Side-chain replacements in a nanobody directed at an acyl-CoA thioesterase

The target was a YbgC/FadM family acyl-CoA thioesterase from Gammaproteobacteria: MQGIVYYANYLKYLERARTEYFRFAGFEQGELIEKQGIAFAVRAIKVDYLKPAKFNDELLVITKVAEVKGASLIFHQTIVRAHSKHEIINKAVIKVACLDAQSMKVKAIPTLMIEQLT

The starting nanobody, numbered sequentially along its chain, was: EVQLVESGGGLVQAGGSLRLFCAASGFTDTNPNSAWLRQAPGKRREWVATILKSGSLRYADSVKDRFTISRDNAKNTVSLQMNSLKPEDTAIYFCARKEVEKEGGSKVVAIYWGQGTQVTVSS

Predicted complex (target, then binder):
Amino acid sequence: MQGIVYYANYLKYLERARTEYFRFAGFEQGELIEKQGIAFAVRAIKVDYLKPAKFNDELLVITKVAEVKGASLIFHQTIVRAHSKHEIINKAVIKVACLDAQSMKVKAIPTLMIEQLT
Amino acid sequence: EVQLVESGGGLVQAGGSLRLFCAASGFTDTNPNSAWLRQAPGKRREWVATILKSGSLRYADSVKDRFTISRDNAKNTVSLQMNSLKPEDTAIYFCARKEVEKEGGSKVVAIYWGQGTQVTVSS
Repeated sequence: MQGIVYYANYLKYLERARTEYFRFAGFEQGELIEKQGIAFAVRAIKVDYLKPAKFNDELLVITKVAEVKGASLIFHQTIVRAHSKHEIINKAVIKVACLDAQSMKVKAIPTLMIEQLT
Repeated sequence: EVQLVESGGGLVQAGGSLRLFCAASGFTDTNPNSAWLRQAPGKRREWVATILKSGSLRYADSVKDRFTISRDNAKNTVSLQMNSLKPEDTAIYFCARKEVEKEGGSKVVAIYWGQGTQVTVSS
């Protein structure tokens, strides 16, 4: 058990990378809630655990937007080992929904935001 | 393979200027949306400026009127001219670009990042 990354930790790495994707586009989640009244929430995750990572591995998360539909985004994310010709550790497909921040009901993604994300 | 390499960072006194460069190689899109972001010690990475494929420019309020992003397609570079620098501008500056790729026959959008260049503004 020692020296391997627990499966739950991969979800944290994936979430951090999606946060950075939004930052590239100029969006911070706290500001989206306060200024635009929207939040993004994970609706579905499919993760293929292909190889174990060890505790001291340097990992990279490759994050791509594959699809935008009205109120949802599909991310394709891959975790790779930085030093081993980007050996693939983990693959994930993650559906994220845009919600009204107060009601938590589905809300369309603003058009300007779609332009920056795609 | 694809690569982004930042350069032009260094130490400068407050009120001074620096010009950062981002050289891109190995990419298929010749005129992508590109951006500069920065990360100060102990802080989150923050967006600084964007140049869109159309040539439209966007700036964070904190750098507007002091920084200018530009692109030289002949040299495959994106630049950030930084004038009237302040100690608060001290950070590692990263360039990043959007790349449209295919994955299983479908269009996907990826963001690629450089490794960063240090800018230090002294009083």

All structures and binding effects described here were predicted by computation, and none was measured.

In the first round, the binder carrying R58->K showed a predicted loss of affinity against the starting design. In CDR2, R58 had hydrogen-bonded to and rested against target Q116. The variant could not be placed reliably, but lysine may have lacked the reach of arginine's guanidinium group.

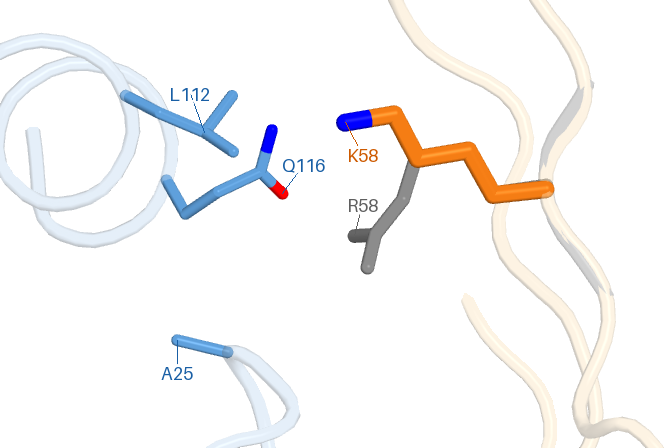
R58->K laid onto the earlier pose near target A25, L112 and Q116, with the old side chain gray, the new one orange and target residues blue. Dashes in these pictures mark polar contacts in a single prediction; the text counts only contacts that most of the models share.

With V108->I in CDR3, the binder was expected to bind worse. V108 had lain against K64 and A66 on a target strand. An extra carbon might have crowded that fit, although the new arrangement was uncertain.

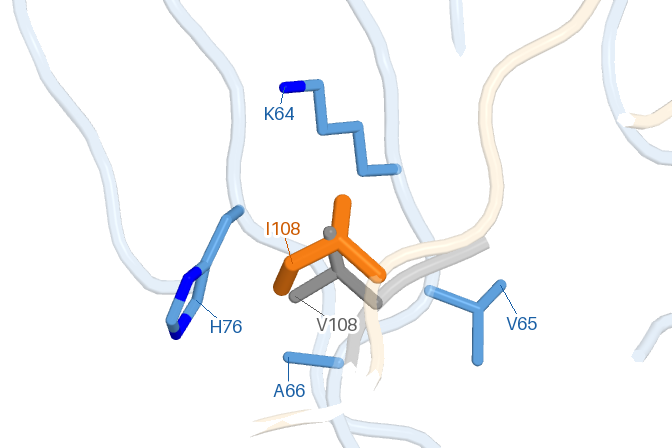
V108->I beside target K64, V65, A66 and H76.

The next round evaluated K98->L, which gave a looser predicted binder than the running best. This CDR3 lysine had touched target T118 and hydrogen-bonded to its backbone. A leucine side chain cannot make that bond and perhaps offered nothing in return.

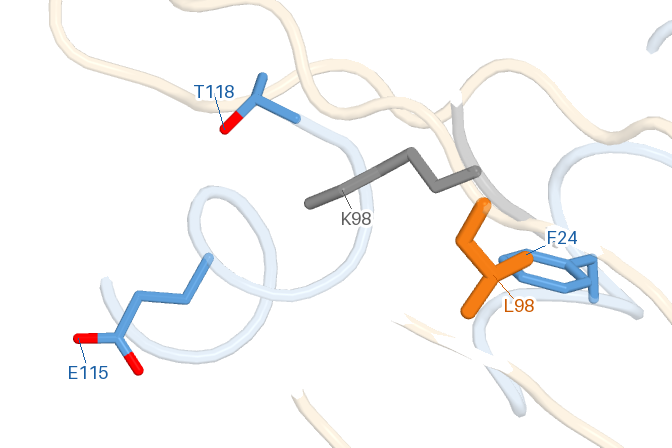
K98->L laid onto the earlier pose near target F24, E115 and T118.

Together, E101->Y and I111->E in CDR3 were computed to be unfavorable for binding. E101 had formed a salt bridge with target K64, while I111 had met the helix residues Y21 and F24 of the target. Either losing the charge pair or placing a carboxylate against aromatic rings could have been costly.

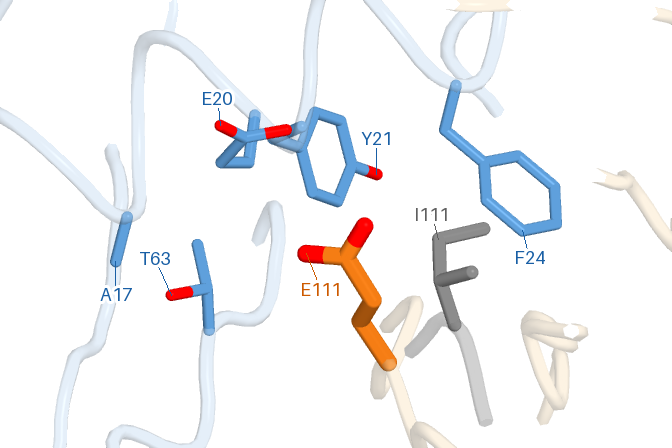
I111->E among target E20, Y21, F24 and T63.

Compared with the running best, the binder carrying K107->L and I111->V lost predicted affinity. K107 in CDR3 had only grazed target A66. Valine may have covered target Y21 and F24 less fully than isoleucine, but the two effects were not separated.

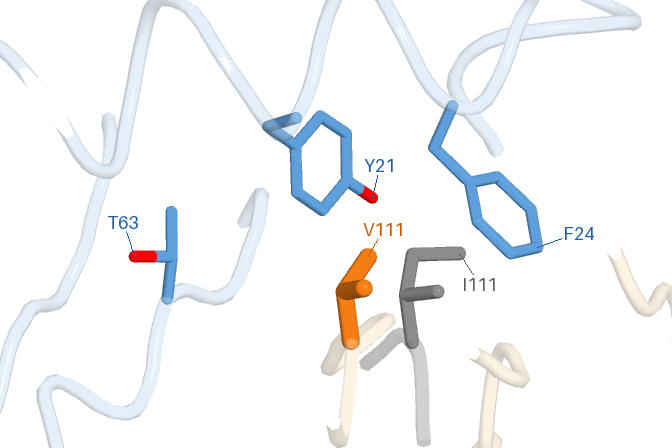
I111->V beside target Y21, F24 and T63.

With K107->F alone, modelled binding was also worse. The lysine's marginal contact with target A66 did not explain this, and the variant yielded no dependable structure to interpret.

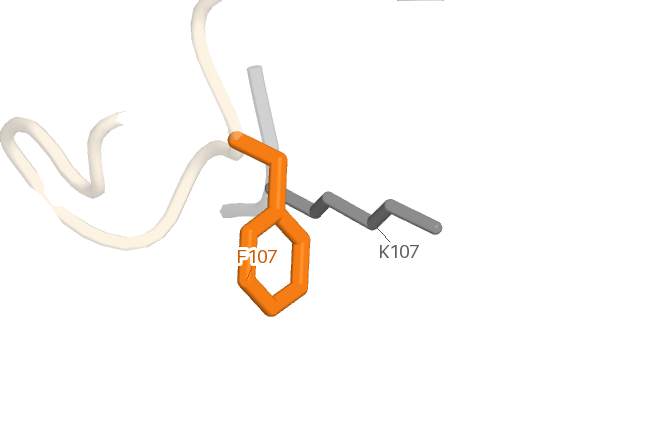
K107->F, with no target residue near enough to be drawn.

When A110->T was evaluated, the binder was predicted to be looser than the running best. This CDR3 alanine had sat against target K64, where there may have been little room for a branched side chain.

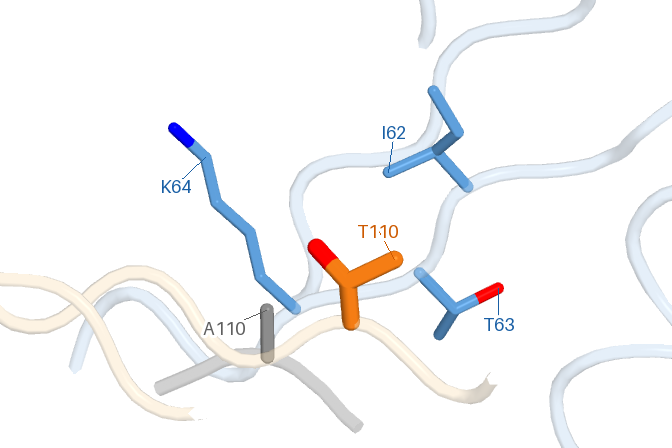
A110->T beside target I62, T63 and K64.

The pair V108->G and A110->W was unfavorable for predicted binding. Both original residues had touched target K64, and V108 also target A66. Glycine removed a packing side chain and tryptophan added considerable bulk, so either could have disturbed the fit along the strand.

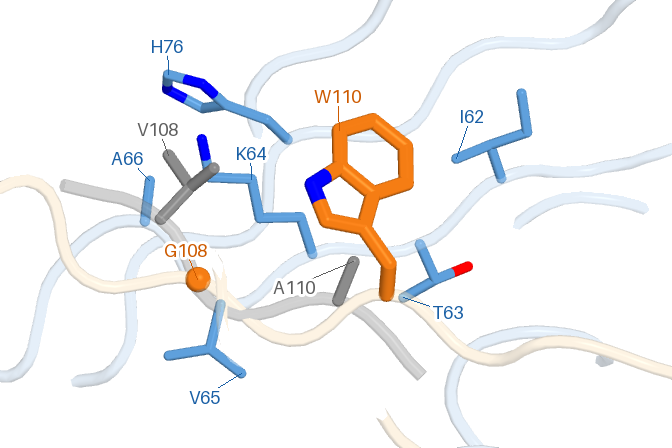
V108->G and A110->W near target T63, K64, V65 and A66.

Relative to the running best, A35->P brought a computed loss of affinity. In CDR1, A35 had contacted target F24. Proline restricts the backbone and lacks an amide hydrogen, so local distortion was a possible cause.

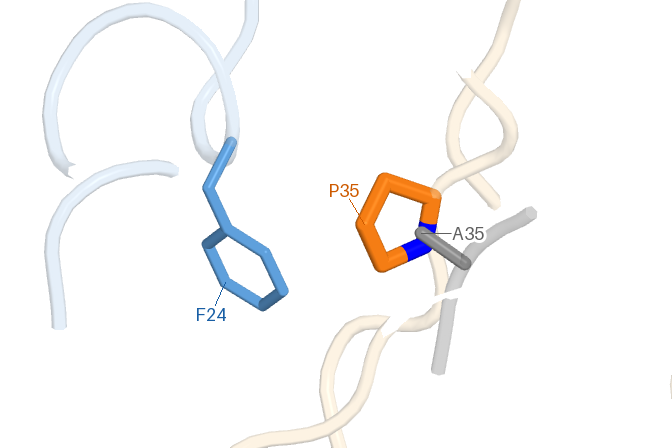
A35->P beside target F24.

With K98->I and A110->E in place, the binder was expected to bind worse. Isoleucine could not keep the lysine's hydrogen bond to target T118. Glutamate might have paired with target K64, but it was also larger than the alanine it replaced, and no trustworthy model showed such a pairing.

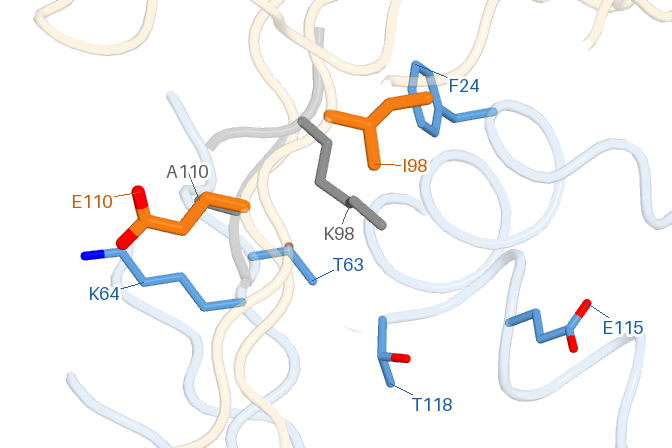
K98->I and A110->E laid onto the earlier pose near target F24, K64 and T118.

Evaluation of E101->R with K102->L gave a looser predicted binder, leaving the starting design as the running best. K102 in CDR3 had made no lasting contact with the target. The charge reversal at position 101 could have turned attraction to target K64 into repulsion, though it was not tested alone.

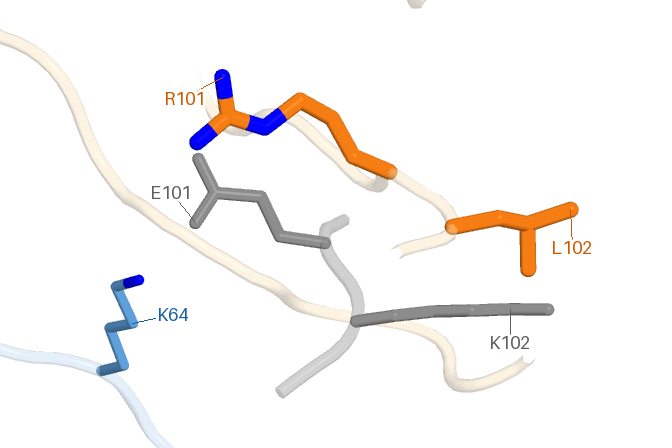
E101->R and K102->L laid onto the earlier pose near target K64.

N33->Q in CDR1 was strongly favorable for predicted binding. Asparagine had scarcely reached target F24, whereas glutamine settled against the ring. One more methylene group apparently closed the gap while preserving the amide. This replacement was carried forward in the new running best.

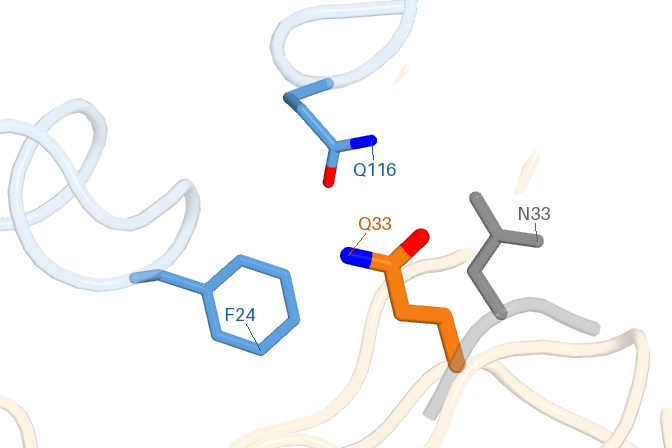
N33->Q beside target F24 and Q116.

Against that design, the binder carrying R58->H showed a predicted loss of affinity. Here R58 had only brushed target Q116, and histidine kept no consistent contact. As with lysine earlier, shorter reach was a plausible reason, although so faint a contact offered limited support.

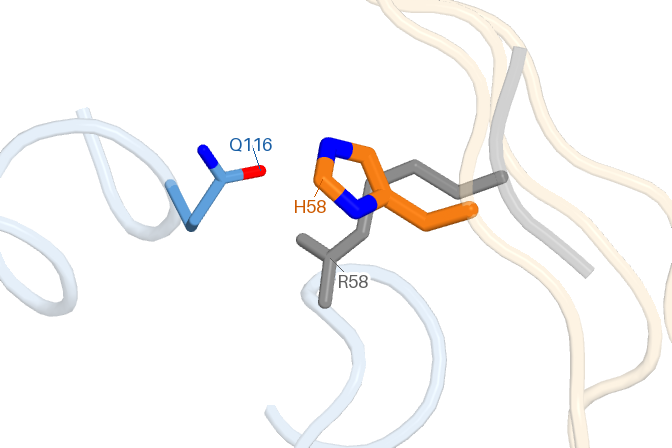
R58->H near target Q116.

With E101->Y and V109->L, modelled binding was far worse. In CDR3, V109 had hydrogen-bonded through its backbone to target Y21 and the backbone of target V65, and had leaned on target T118. Leucine might have shifted that alignment, while tyrosine gave up the salt bridge to target K64. Neither could be blamed alone.

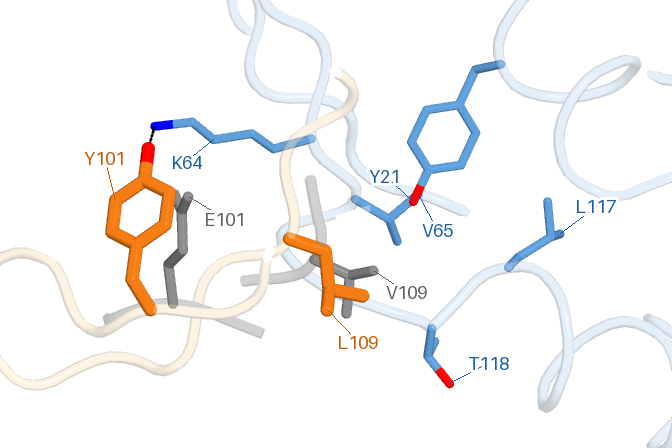
V109->L and E101->Y near target Y21, K64, V65 and T118.

The round evaluating I111->W produced a binder predicted to be about as tight as the running best. Tryptophan kept the contacts with target Y21 and F24 and added target A25. Elsewhere, binder Q33 bonded to the backbone of target Q116, binder R45 reached target F24, and binder D61 paired with target K35. However, binder Q33, A35 and K98 all lost their packing against F24. Gains and losses seemingly cancelled, and I111 was retained.

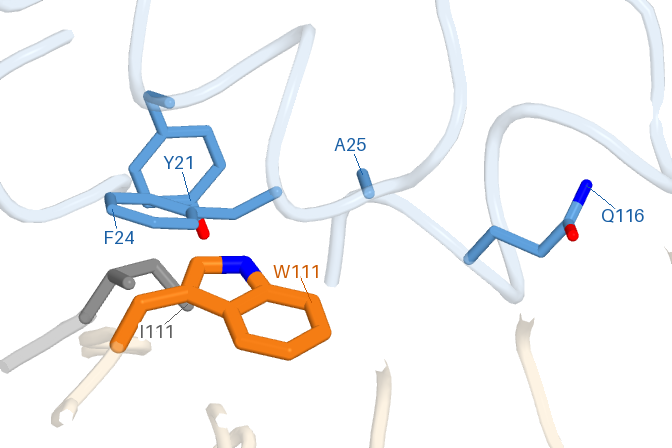
I111->W among target Y21, F24, A25 and Q116.

A35->Y was computed to be strongly unfavorable for binding. Alanine's methyl group had already reached target F24, so a phenol ring probably could not be accommodated, though the variant's position on the target remained unresolved.

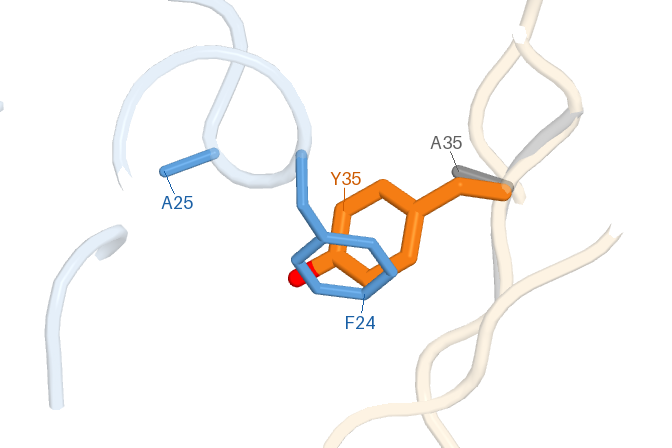
A35->Y laid onto the earlier pose near target F24 and A25.

In comparison to the running best, the binder carrying L52->H and K98->F gained predicted affinity. In CDR2, L52 had hardly touched target Q116, whereas histidine lay against target E115 and hydrogen-bonded to its backbone. K98 had contacted target F24 and T118; phenylalanine gave up T118 and its hydrogen bond but covered target Y21, F24 and A25. An aromatic ring may have repaid that loss where leucine could not, although the gain could not be assigned to either replacement.

Around them, binder Q33 moved from target F24 to a hydrogen bond with the backbone of target Q116. Binder R44 gained a salt bridge with target E28 and binder R45 met target F24, while binder A35 and L37 lost their packing against target F24 and R23, respectively. Both replacements were carried forward.

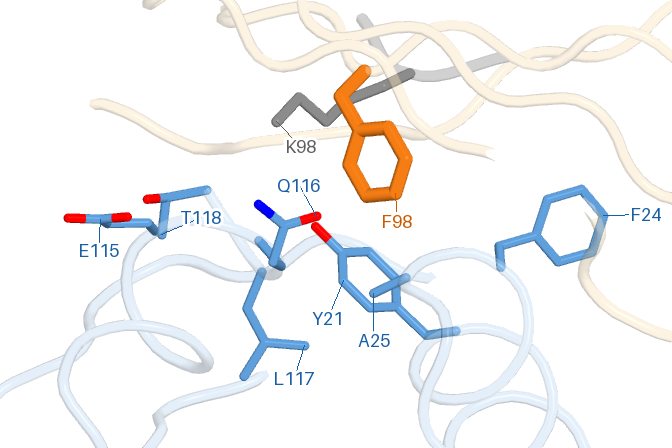
K98->F among target Y21, F24, A25 and T118.

With L57->T and V109->A in place, the binder was expected to bind far worse. L57 in CDR2 had had no stable target partner. Alanine may have supported the backbone bonds to target Y21 and V65 less well than valine, which favors extended conformations, but an indirect effect of position 57 remained possible.

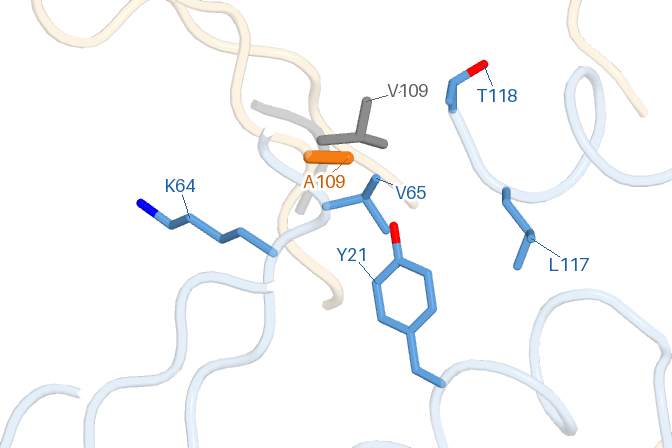
V109->A near target Y21, V65 and T118.

The best design overall therefore carried N33->Q, L52->H and K98->F. It was predicted to bind far better than the start, with moderate confidence in its modelled interface, and its sequence was: EVQLVESGGGLVQAGGSLRLFCAASGFTDTNPQSAWLRQAPGKRREWVATIHKSGSLRYADSVKDRFTISRDNAKNTVSLQMNSLKPEDTAIYFCARFEVEKEGGSKVVAIYWGQGTQVTVSS

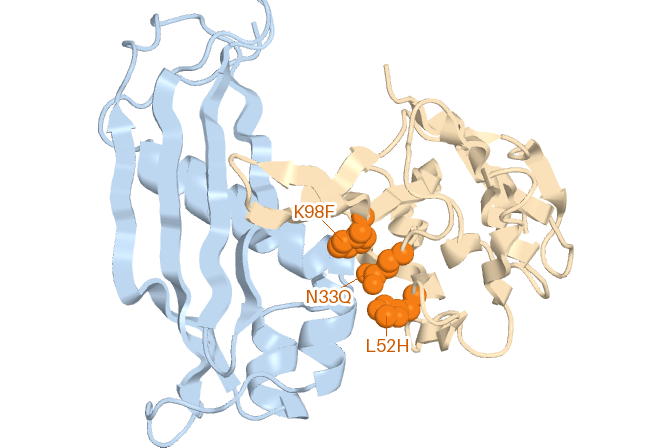
The final complex, with the target pale blue, the binder pale orange and the side chains that differ from the start as orange spheres.

Taken together, the predictions favored a binder that surrounded target F24 and its helix neighbors Y21 and A25 with nonpolar and aromatic surface, supplied here by L37, A96, F98, I111 and W113. Near target E115 and Q116, they favored hydrogen-bonding side chains with enough reach: glutamine at binder position 33, arginine at 58 and histidine at 52, the last assessed only alongside F98. Along the target strand from K64 to A66, they favored the binder's compact V108, V109 and A110, with its acidic E101 and E103 pairing with K64. Framework residues R44, R45 and W47 added contacts but were never varied.

The predictions argued against proline or tyrosine at binder position 35, shorter side chains at 58, leucine at 98, phenylalanine at 107 and added bulk at 108 or 110, while tryptophan at 111 brought no net benefit. On the evidence of paired replacements only, they also favored keeping the negative charge at 101, valine at 109 and a hydrophobic residue no smaller than isoleucine at 111.